User: How does this 94-residue minibinder sit on its target, the ribosomal protein eL8/eL30/eS12/Gadd45 domain-containing protein from Limosilactobacillus?

Target: MIKNKRQTMNLLGIARRAQKVVSGEATVLKAIQTQSVRLVFLAQDAGSATSKKFNDKCAYYNVPLNQSFTKLELSQAIGQSRTVIGITQSGFARKFEELLAMD

Starting binder: NKEEREEKKEIAINLMKFILRQLRGDEDLGEVVEGVSEDSVVEKISKFDDSSLDFFLLLKDALEEAKKEDPERARLLMRDIFIYYKSYVEKNLQ

Structure prediction before any mutation:
């Protein structure tokens, strides 16, 4: 069970409106490789090939990855249909990690 | 240091007072700040730790950028920041 889910979803909306989010598979993949994202949200229900690709890349480039939320939940939080979201600013990423680790 | 922490508190307080006043005057978003006083904002933020104060400084910068670029984005960001503030206070302060 995800603690702080409401706060995390609210913060995703803030990050999007603050323009500290990139999304879309190609864009986020490039951002992982160039170290321009600090945290990745990948939909829990992403296809197996996509899940393997992003998990492998995040591990290689040492980018934290969370996979606790469905595509519907992530999409509702940022107001766009998205399977993968990258947080581009370290301050936002640290706050997300605090919310998710407090469980 | 203590002087830096007090300065951060003042900045966070001024940010949240500004947002409170803007939302109170908003025809559609006033409900977000219903029942919240400026004194309560001062009291609650005085209890914030450094991590939270640092985060609110980031929110201030994001809001200032949005205000210059897109008033509607800034308006909705103010709403979302205040909702985040209320959730934080409810969960972490008494």
């Amino acid at each position: 069970m995800i603690k702080n889910k409401r706060q995390t979803m609210n913060l995703l909306g803030i990050a999007r409106r603050a323009q500290k989010v990139v999304s879309g598979e190609a864009t986020v993949l490039k951002a992982i490789q160039t170290q321009s994202v600090r945290l990745v949200f990948l939909a829990q229900d992403a296809g197996s090939a996509t899940s393997k690709k992003f998990n492998d890349k995040c591990a290689y480039y040492n980018v934290p990855l969370n996979q606790s939320f469905t595509k519907l939940e992530l999409s509702q939080a940022i107001g766009q249909s998205r399977t993968v979201i990258g947080i581009t600013q370290s301050g936002f990423a640290r706050k997300f990690e605090e919310l998710l680790a407090m469980d | 240091n203590k002087e830096e922490r007090e300065e951060k508190k003042e900045i966070a307080i001024n940010l949240m007072k500004f947002i409170l006043r803007q939302l109170r005057g908003d025809e559609d978003l006033g409900e977000v700040v219903e029942g919240v006083s400026e004194d309560s904002v001062v009291e609650k933020i005085s209890k914030f730790d450094d991590s939270s104060l640092d985060f609110f400084l980031l929110l201030k910068d994001a809001l200032e950028e949005a205000k210059k670029e897109d008033p509607e984005r800034a308006r909705l960001l103010m709403r979302d920041i205040f909702i985040y503030y209320k959730s934080y206070v409810e969960k972490n302060l008494q």

Expert: Its fourth helix lies against target L11, G91, F92 and K95, and its fifth crosses target I14, R17 and Q19. All structures and binding outcomes here are computed predictions, not measurements. Each round mutates the parent, the best binder so far.

User: Binder F55 rests against target L11, F92 and K95. Does F to L at position 55 gain or lose affinity?

Expert: It gains predicted affinity and becomes the parent. Leucine keeps those neighbours, while binder Y84 now reaches target Q7 and L11, and binder Y88 meets Q7. The smaller side chain may let the helices settle closer.

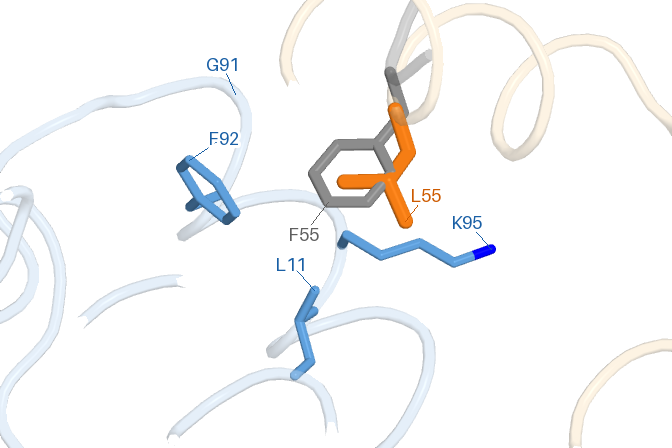
F to L at position 55 near target L11, F92 and K95, with the old side chain gray, the new orange and target residues blue. Throughout, dashed lines are the polar contacts of just the one model drawn; the description keeps to bonds found in a majority of the models.

User: Binder Y84 covers target Q7, L11 and I14. Good or bad for binding: Y to R at position 84?

Expert: Very bad, by prediction. Arginine lies along target N10, L11 and I14, probably putting charge on a patch too hydrophobic for it.

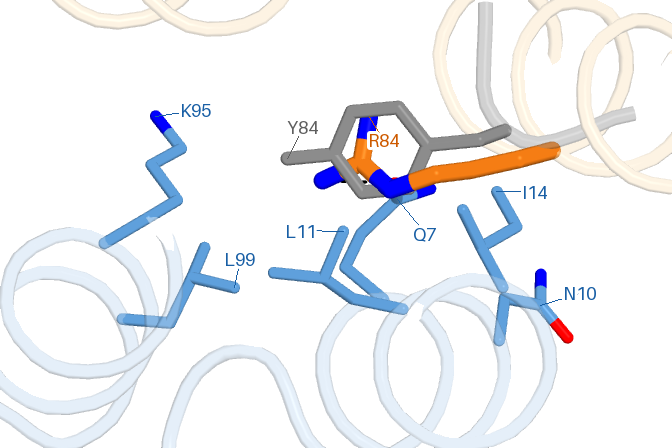
Y to R at position 84, near target Q7, N10, L11 and I14.

User: Binder S51 hydrogen-bonds to target E98, L55 touches target L11, F92 and K95, and L76 meets target R17. Do S to L at position 51, L to I at 55 and L to N at 76 damage binding?

Expert: They do; predicted binding suffers badly. Binder L51 and I55 touch only target K95, and N76 has no lasting contact. Lost hydrophobic packing may matter, but the mutations' effects cannot be separated.

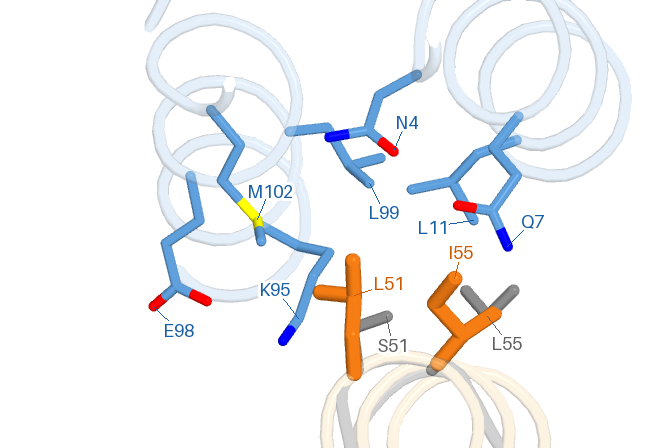
S to L at position 51 and L to I at 55 near target L11, K95 and E98, with the parent overlaid on the new pose.

User: Binder L59 touches target F92, L76 meets target R17, and N92 grazes target Q7. Is affinity gained or lost with L to M at position 59, L to I at 76 and N to Q at 92?

Expert: Predicted affinity falls. Binder M59 shifts to target I14, I76 stays on target R17, and Q92 hydrogen-bonds to target Q7. Leaving target F92 may contribute, as may the lost salt bridge from binder E65 to target K20.

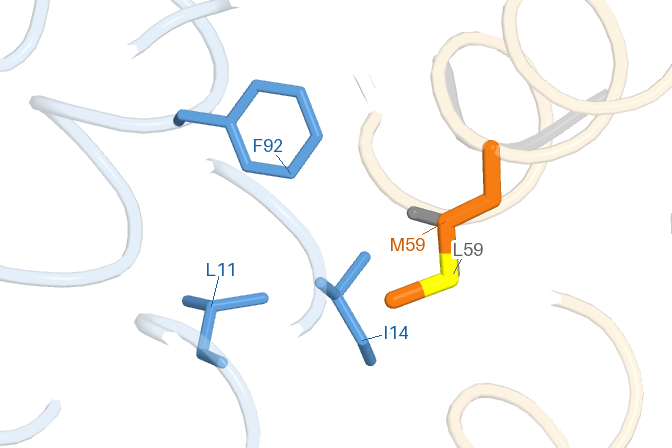
L to M at position 59, near target L11, I14 and F92.

User: Binder L58 touches target G91, R73 hydrogen-bonds to target Q19 and R17's backbone, and L77 contacts target I14 and R17. Good or bad: L to Y at position 58, R to L at 73 and L to M at 77?

Expert: Very bad for modelled binding. Binder Y58 touches target Q89 and G91, M77 meets target R17 and A18, and L73 just leans on target R17. Losing arginine's hydrogen bonds is one possible cause.

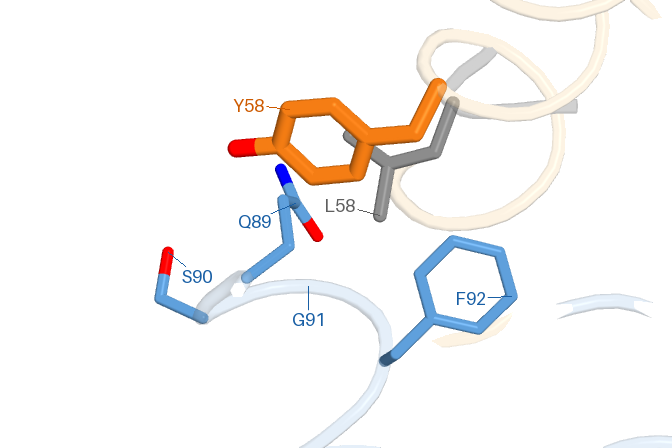
L to Y at position 58, near target Q89 and G91.

User: Binder E65 pairs with target K20, R79 sits near the like-charged target R17, and Y84 covers target Q7, L11 and I14. Assess whether E to Y at position 65, R to D at 79 and Y to H at 84 damage binding.

Expert: They do; predicted binding suffers severely. The variant cannot be placed reliably, so contacts offer no explanation.

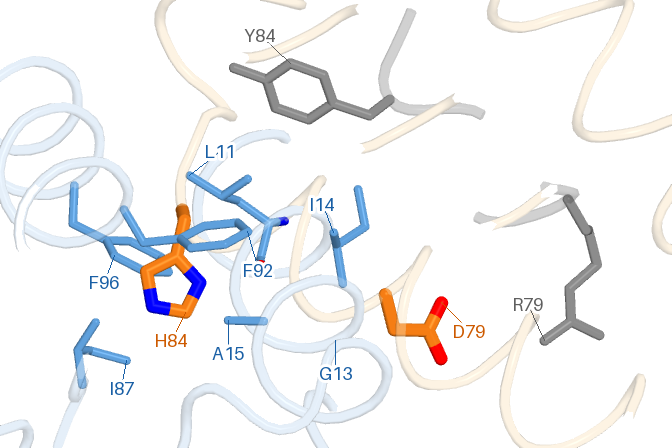
Y to H at position 84 and R to D at 79, overlaid on the parent's pose near target L11, I14 and F92.

User: Binder K91 touches target N4. Does K to A at position 91 gain or lose affinity?

Expert: Neither; predicted affinity is about unchanged, and the parent stays. Alanine makes no persistent contact, suggesting lysine's is dispensable.

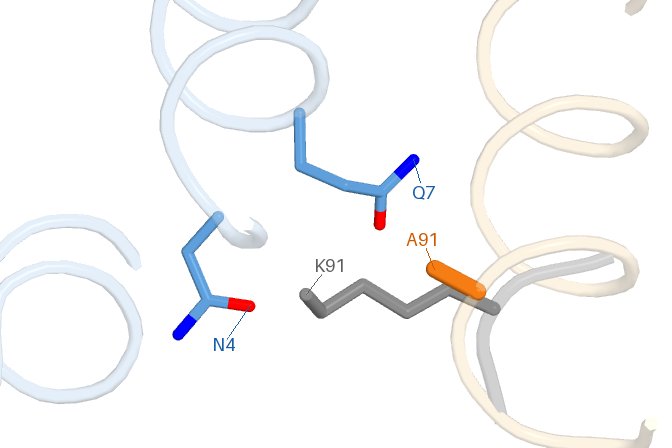
K to A at position 91, near target N4 and Q7.

User: Binder L76 lies against target R17. Good or bad: L to Q at position 76?

Expert: Neither, by prediction, so leucine stays. Glutamine also touches target R17, a contact that apparently needs no strongly hydrophobic partner.

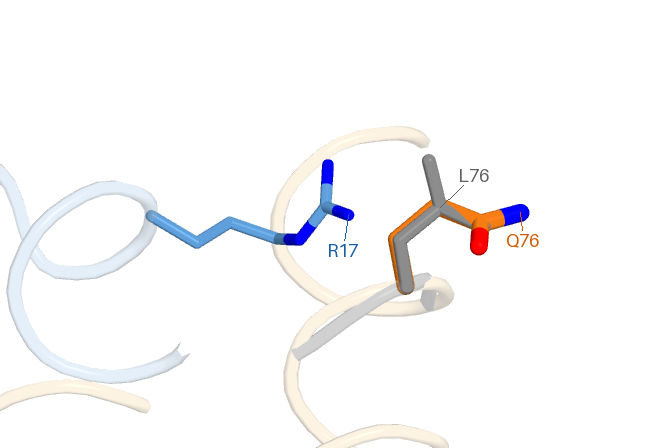
L to Q at position 76, beside target R17.

User: Binder R73 hydrogen-bonds to target Q19 and R17's backbone. Does R to Y at position 73 damage binding?

Expert: It does; computed binding suffers greatly. Tyrosine keeps the backbone bond but abandons target Q19, and the salt bridge to target K20 disappears. Arginine's reach and multiple hydrogen-bond donors probably suit this junction of helix and loop.

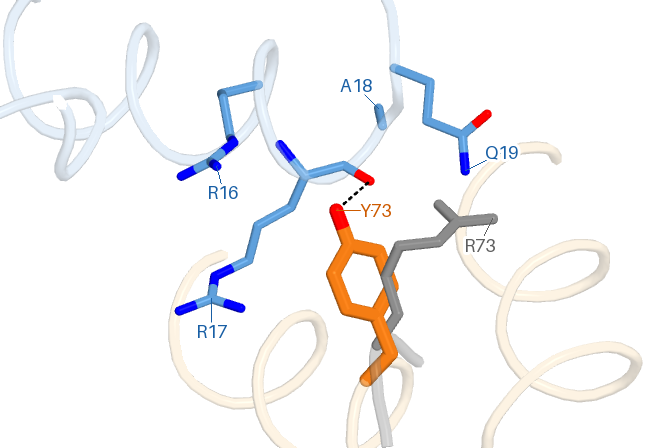
R to Y at position 73, near target R17 and Q19.

User: Back to binder L76, on target R17. Does L to F at position 76 gain or lose affinity?

Expert: Neither; expected affinity is roughly level, and the parent stands. Phenylalanine also rests on target R17, so this position seems to tolerate bulk too.

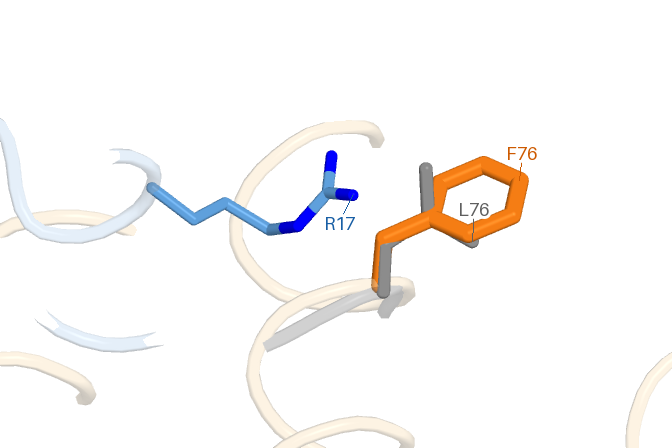
L to F at position 76, beside target R17.

User: Binder L77 contacts target I14 and R17. Good or bad: L to K at position 77?

Expert: Very bad for predicted binding. No dependable arrangement emerges to show why, though a positive charge plausibly suits neither the target's hydrophobic I14 nor its positive R17.

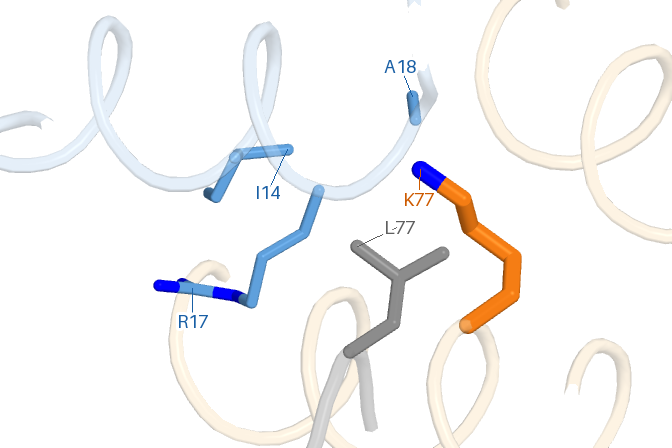
L to K at position 77, near target I14, R17 and A18.

User: Binder L59 touches target F92, R73 bonds to target R17 and Q19, and D80 salt-bridges target R17. Do L to F at position 59, R to L at 73 and D to S at 80 damage binding?

Expert: They do, heavily, in the prediction. Binder F59 spans target L11, I14 and F92, while binder L73 touches target R17 and S80 hydrogen-bonds to it. The extra packing seemingly cannot replace the salt bridge and arginine's bonds.

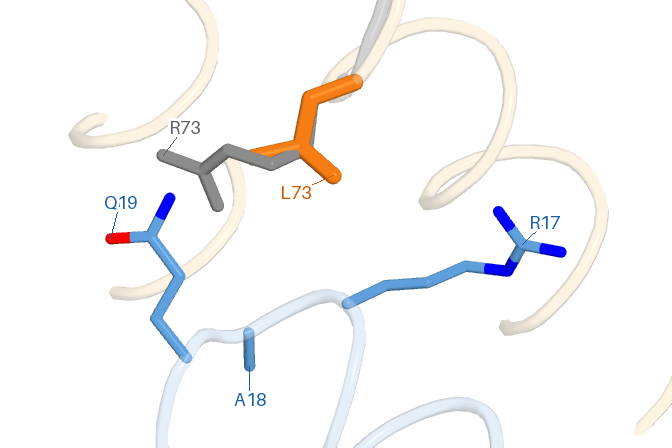
R to L at position 73, near target R17, A18 and Q19.

User: Binder R73 bonds to target R17 and Q19, S87 skims target R6, Q7 and N10, and N92 grazes target Q7. Does affinity rise or fall with R to L at position 73, S to Y at 87 and N to D at 92?

Expert: Predicted affinity falls sharply. Binder Y87 meets target R6 and N10, D92 hydrogen-bonds to target Q7, and L73 merely touches target R17. Arginine's missing bonds are again a suspect, though not isolated here.

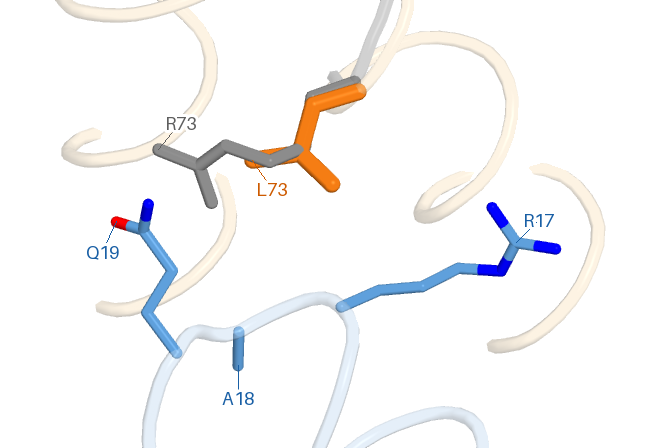
R to L at position 73, beside target R17, A18 and Q19.

User: Binder A62 grazes target A18, S87 skims target R6, Q7 and N10, and K91 touches target N4. Good or bad: A to L at position 62, S to D at 87 and K to Q at 91?

Expert: Good for predicted binding; this becomes the parent. Binder L62 nestles against target A18 and F92, D87 salt-bridges target R6, and Q91 only brushes the target. Binder L58 also reaches target Q89 and F92, though the bridge to target K20 is lost. Fuller packing and the new charge pair may both help, but no mutation earns sole credit.

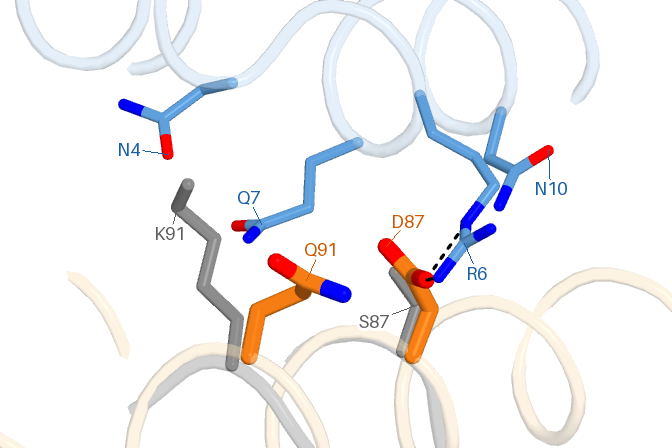
S to D at position 87 and K to Q at 91, near target N4, R6, Q7 and N10.

User: Binder Y84 still covers target Q7, L11 and I14. Does Y to E at position 84 damage binding?

Expert: It does; modelled binding suffers. Glutamate keeps those contacts and hydrogen-bonds to target Q7 and N10, but partly burying its charge probably costs more than the bonds repay.

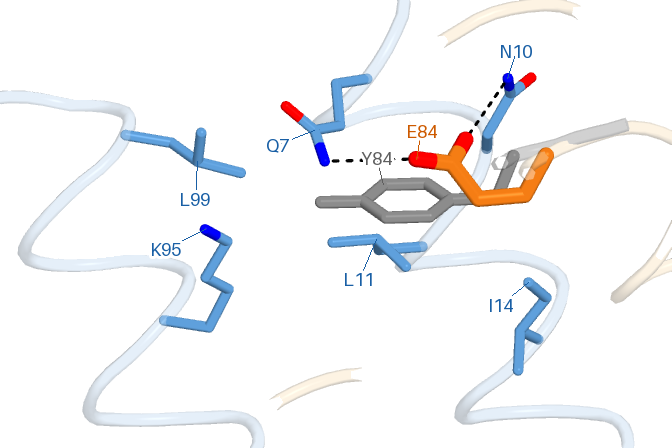
Y to E at position 84, near target Q7, N10, L11 and I14.

User: From that same tyrosine and its contacts, does Y to L at position 84 gain or lose affinity?

Expert: It loses predicted affinity. Leucine reaches only target I14, suggesting that hydrophobicity without the ring's span is insufficient.

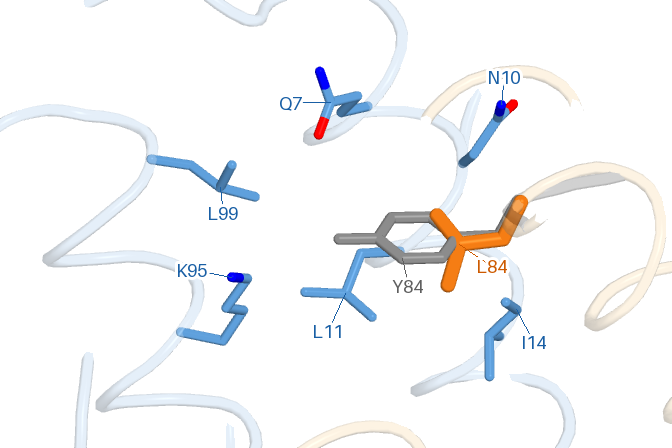
Y to L at position 84, near target Q7, L11 and I14.

User: Binder L58 lies across target Q89, G91 and F92. Good or bad: L to A at position 58?

Expert: Very bad, as computed. Alanine hardly reaches target Q89 and probably leaves a gap, which new salt bridges to target R94 and K95 do not offset.

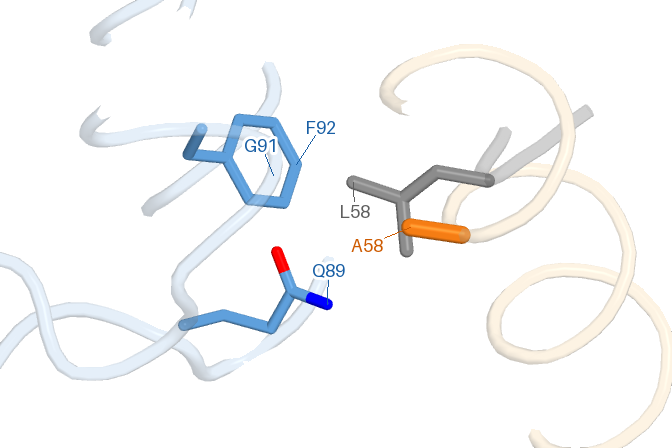
L to A at position 58, near target Q89, G91 and F92.

User: Binder V41 has no stable target contact, L58 covers target Q89, G91 and F92, and L62 meets target A18 and F92. Do V to I at position 41, L to D at 58 and L to A at 62 damage binding?

Expert: They do; predicted binding suffers. Binder I41 stays uninvolved, D58 hydrogen-bonds to target Q89 and the backbone of G91 and F92, and binder A62 keeps only target A18. The polar bonds likely fail to repay the lost leucine packing.

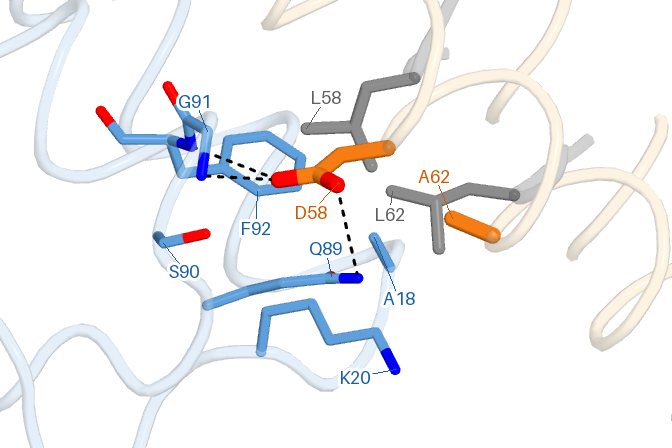
L to D at position 58 and L to A at 62, near target A18, Q89, G91 and F92.

User: Which design is best overall?

Expert: The one carrying F to L at position 55, A to L at 62, S to D at 87 and K to Q at 91. Its predicted binding is far better than the starting design's.

Final binder: NKEEREEKKEIAINLMKFILRQLRGDEDLGEVVEGVSEDSVVEKISKFDDSSLDLFLLLKDLLEEAKKEDPERARLLMRDIFIYYKDYVEQNLQ

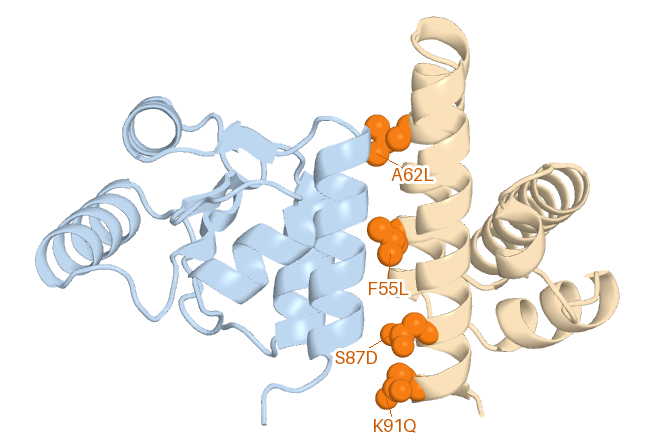
The final complex, with the target pale blue, the binder pale orange and side chains changed from the start as orange spheres.

User: What does this target want from a binder?

Expert: The predictions favor leucines at binder positions 55, 58, 59 and 62, gathered around target F92, though only 55 and 58 are tested alone. On the next helix they favor arginine at 73 to hydrogen-bond with target R17 and Q19, leucine at 77, and tyrosine at 84 to span target Q7, L11 and I14. Aspartates at binder 80 and 87 pair with target R17 and R6, with support only from combined mutations. Binder positions 76 and 91 look tolerant.

The predictions argue against charge at binder 77 or 84, smaller side chains at 58 or 84, and replacing arginine at 73. Added hydrogen bonds do not appear to make up for disturbing the hydrophobic contacts.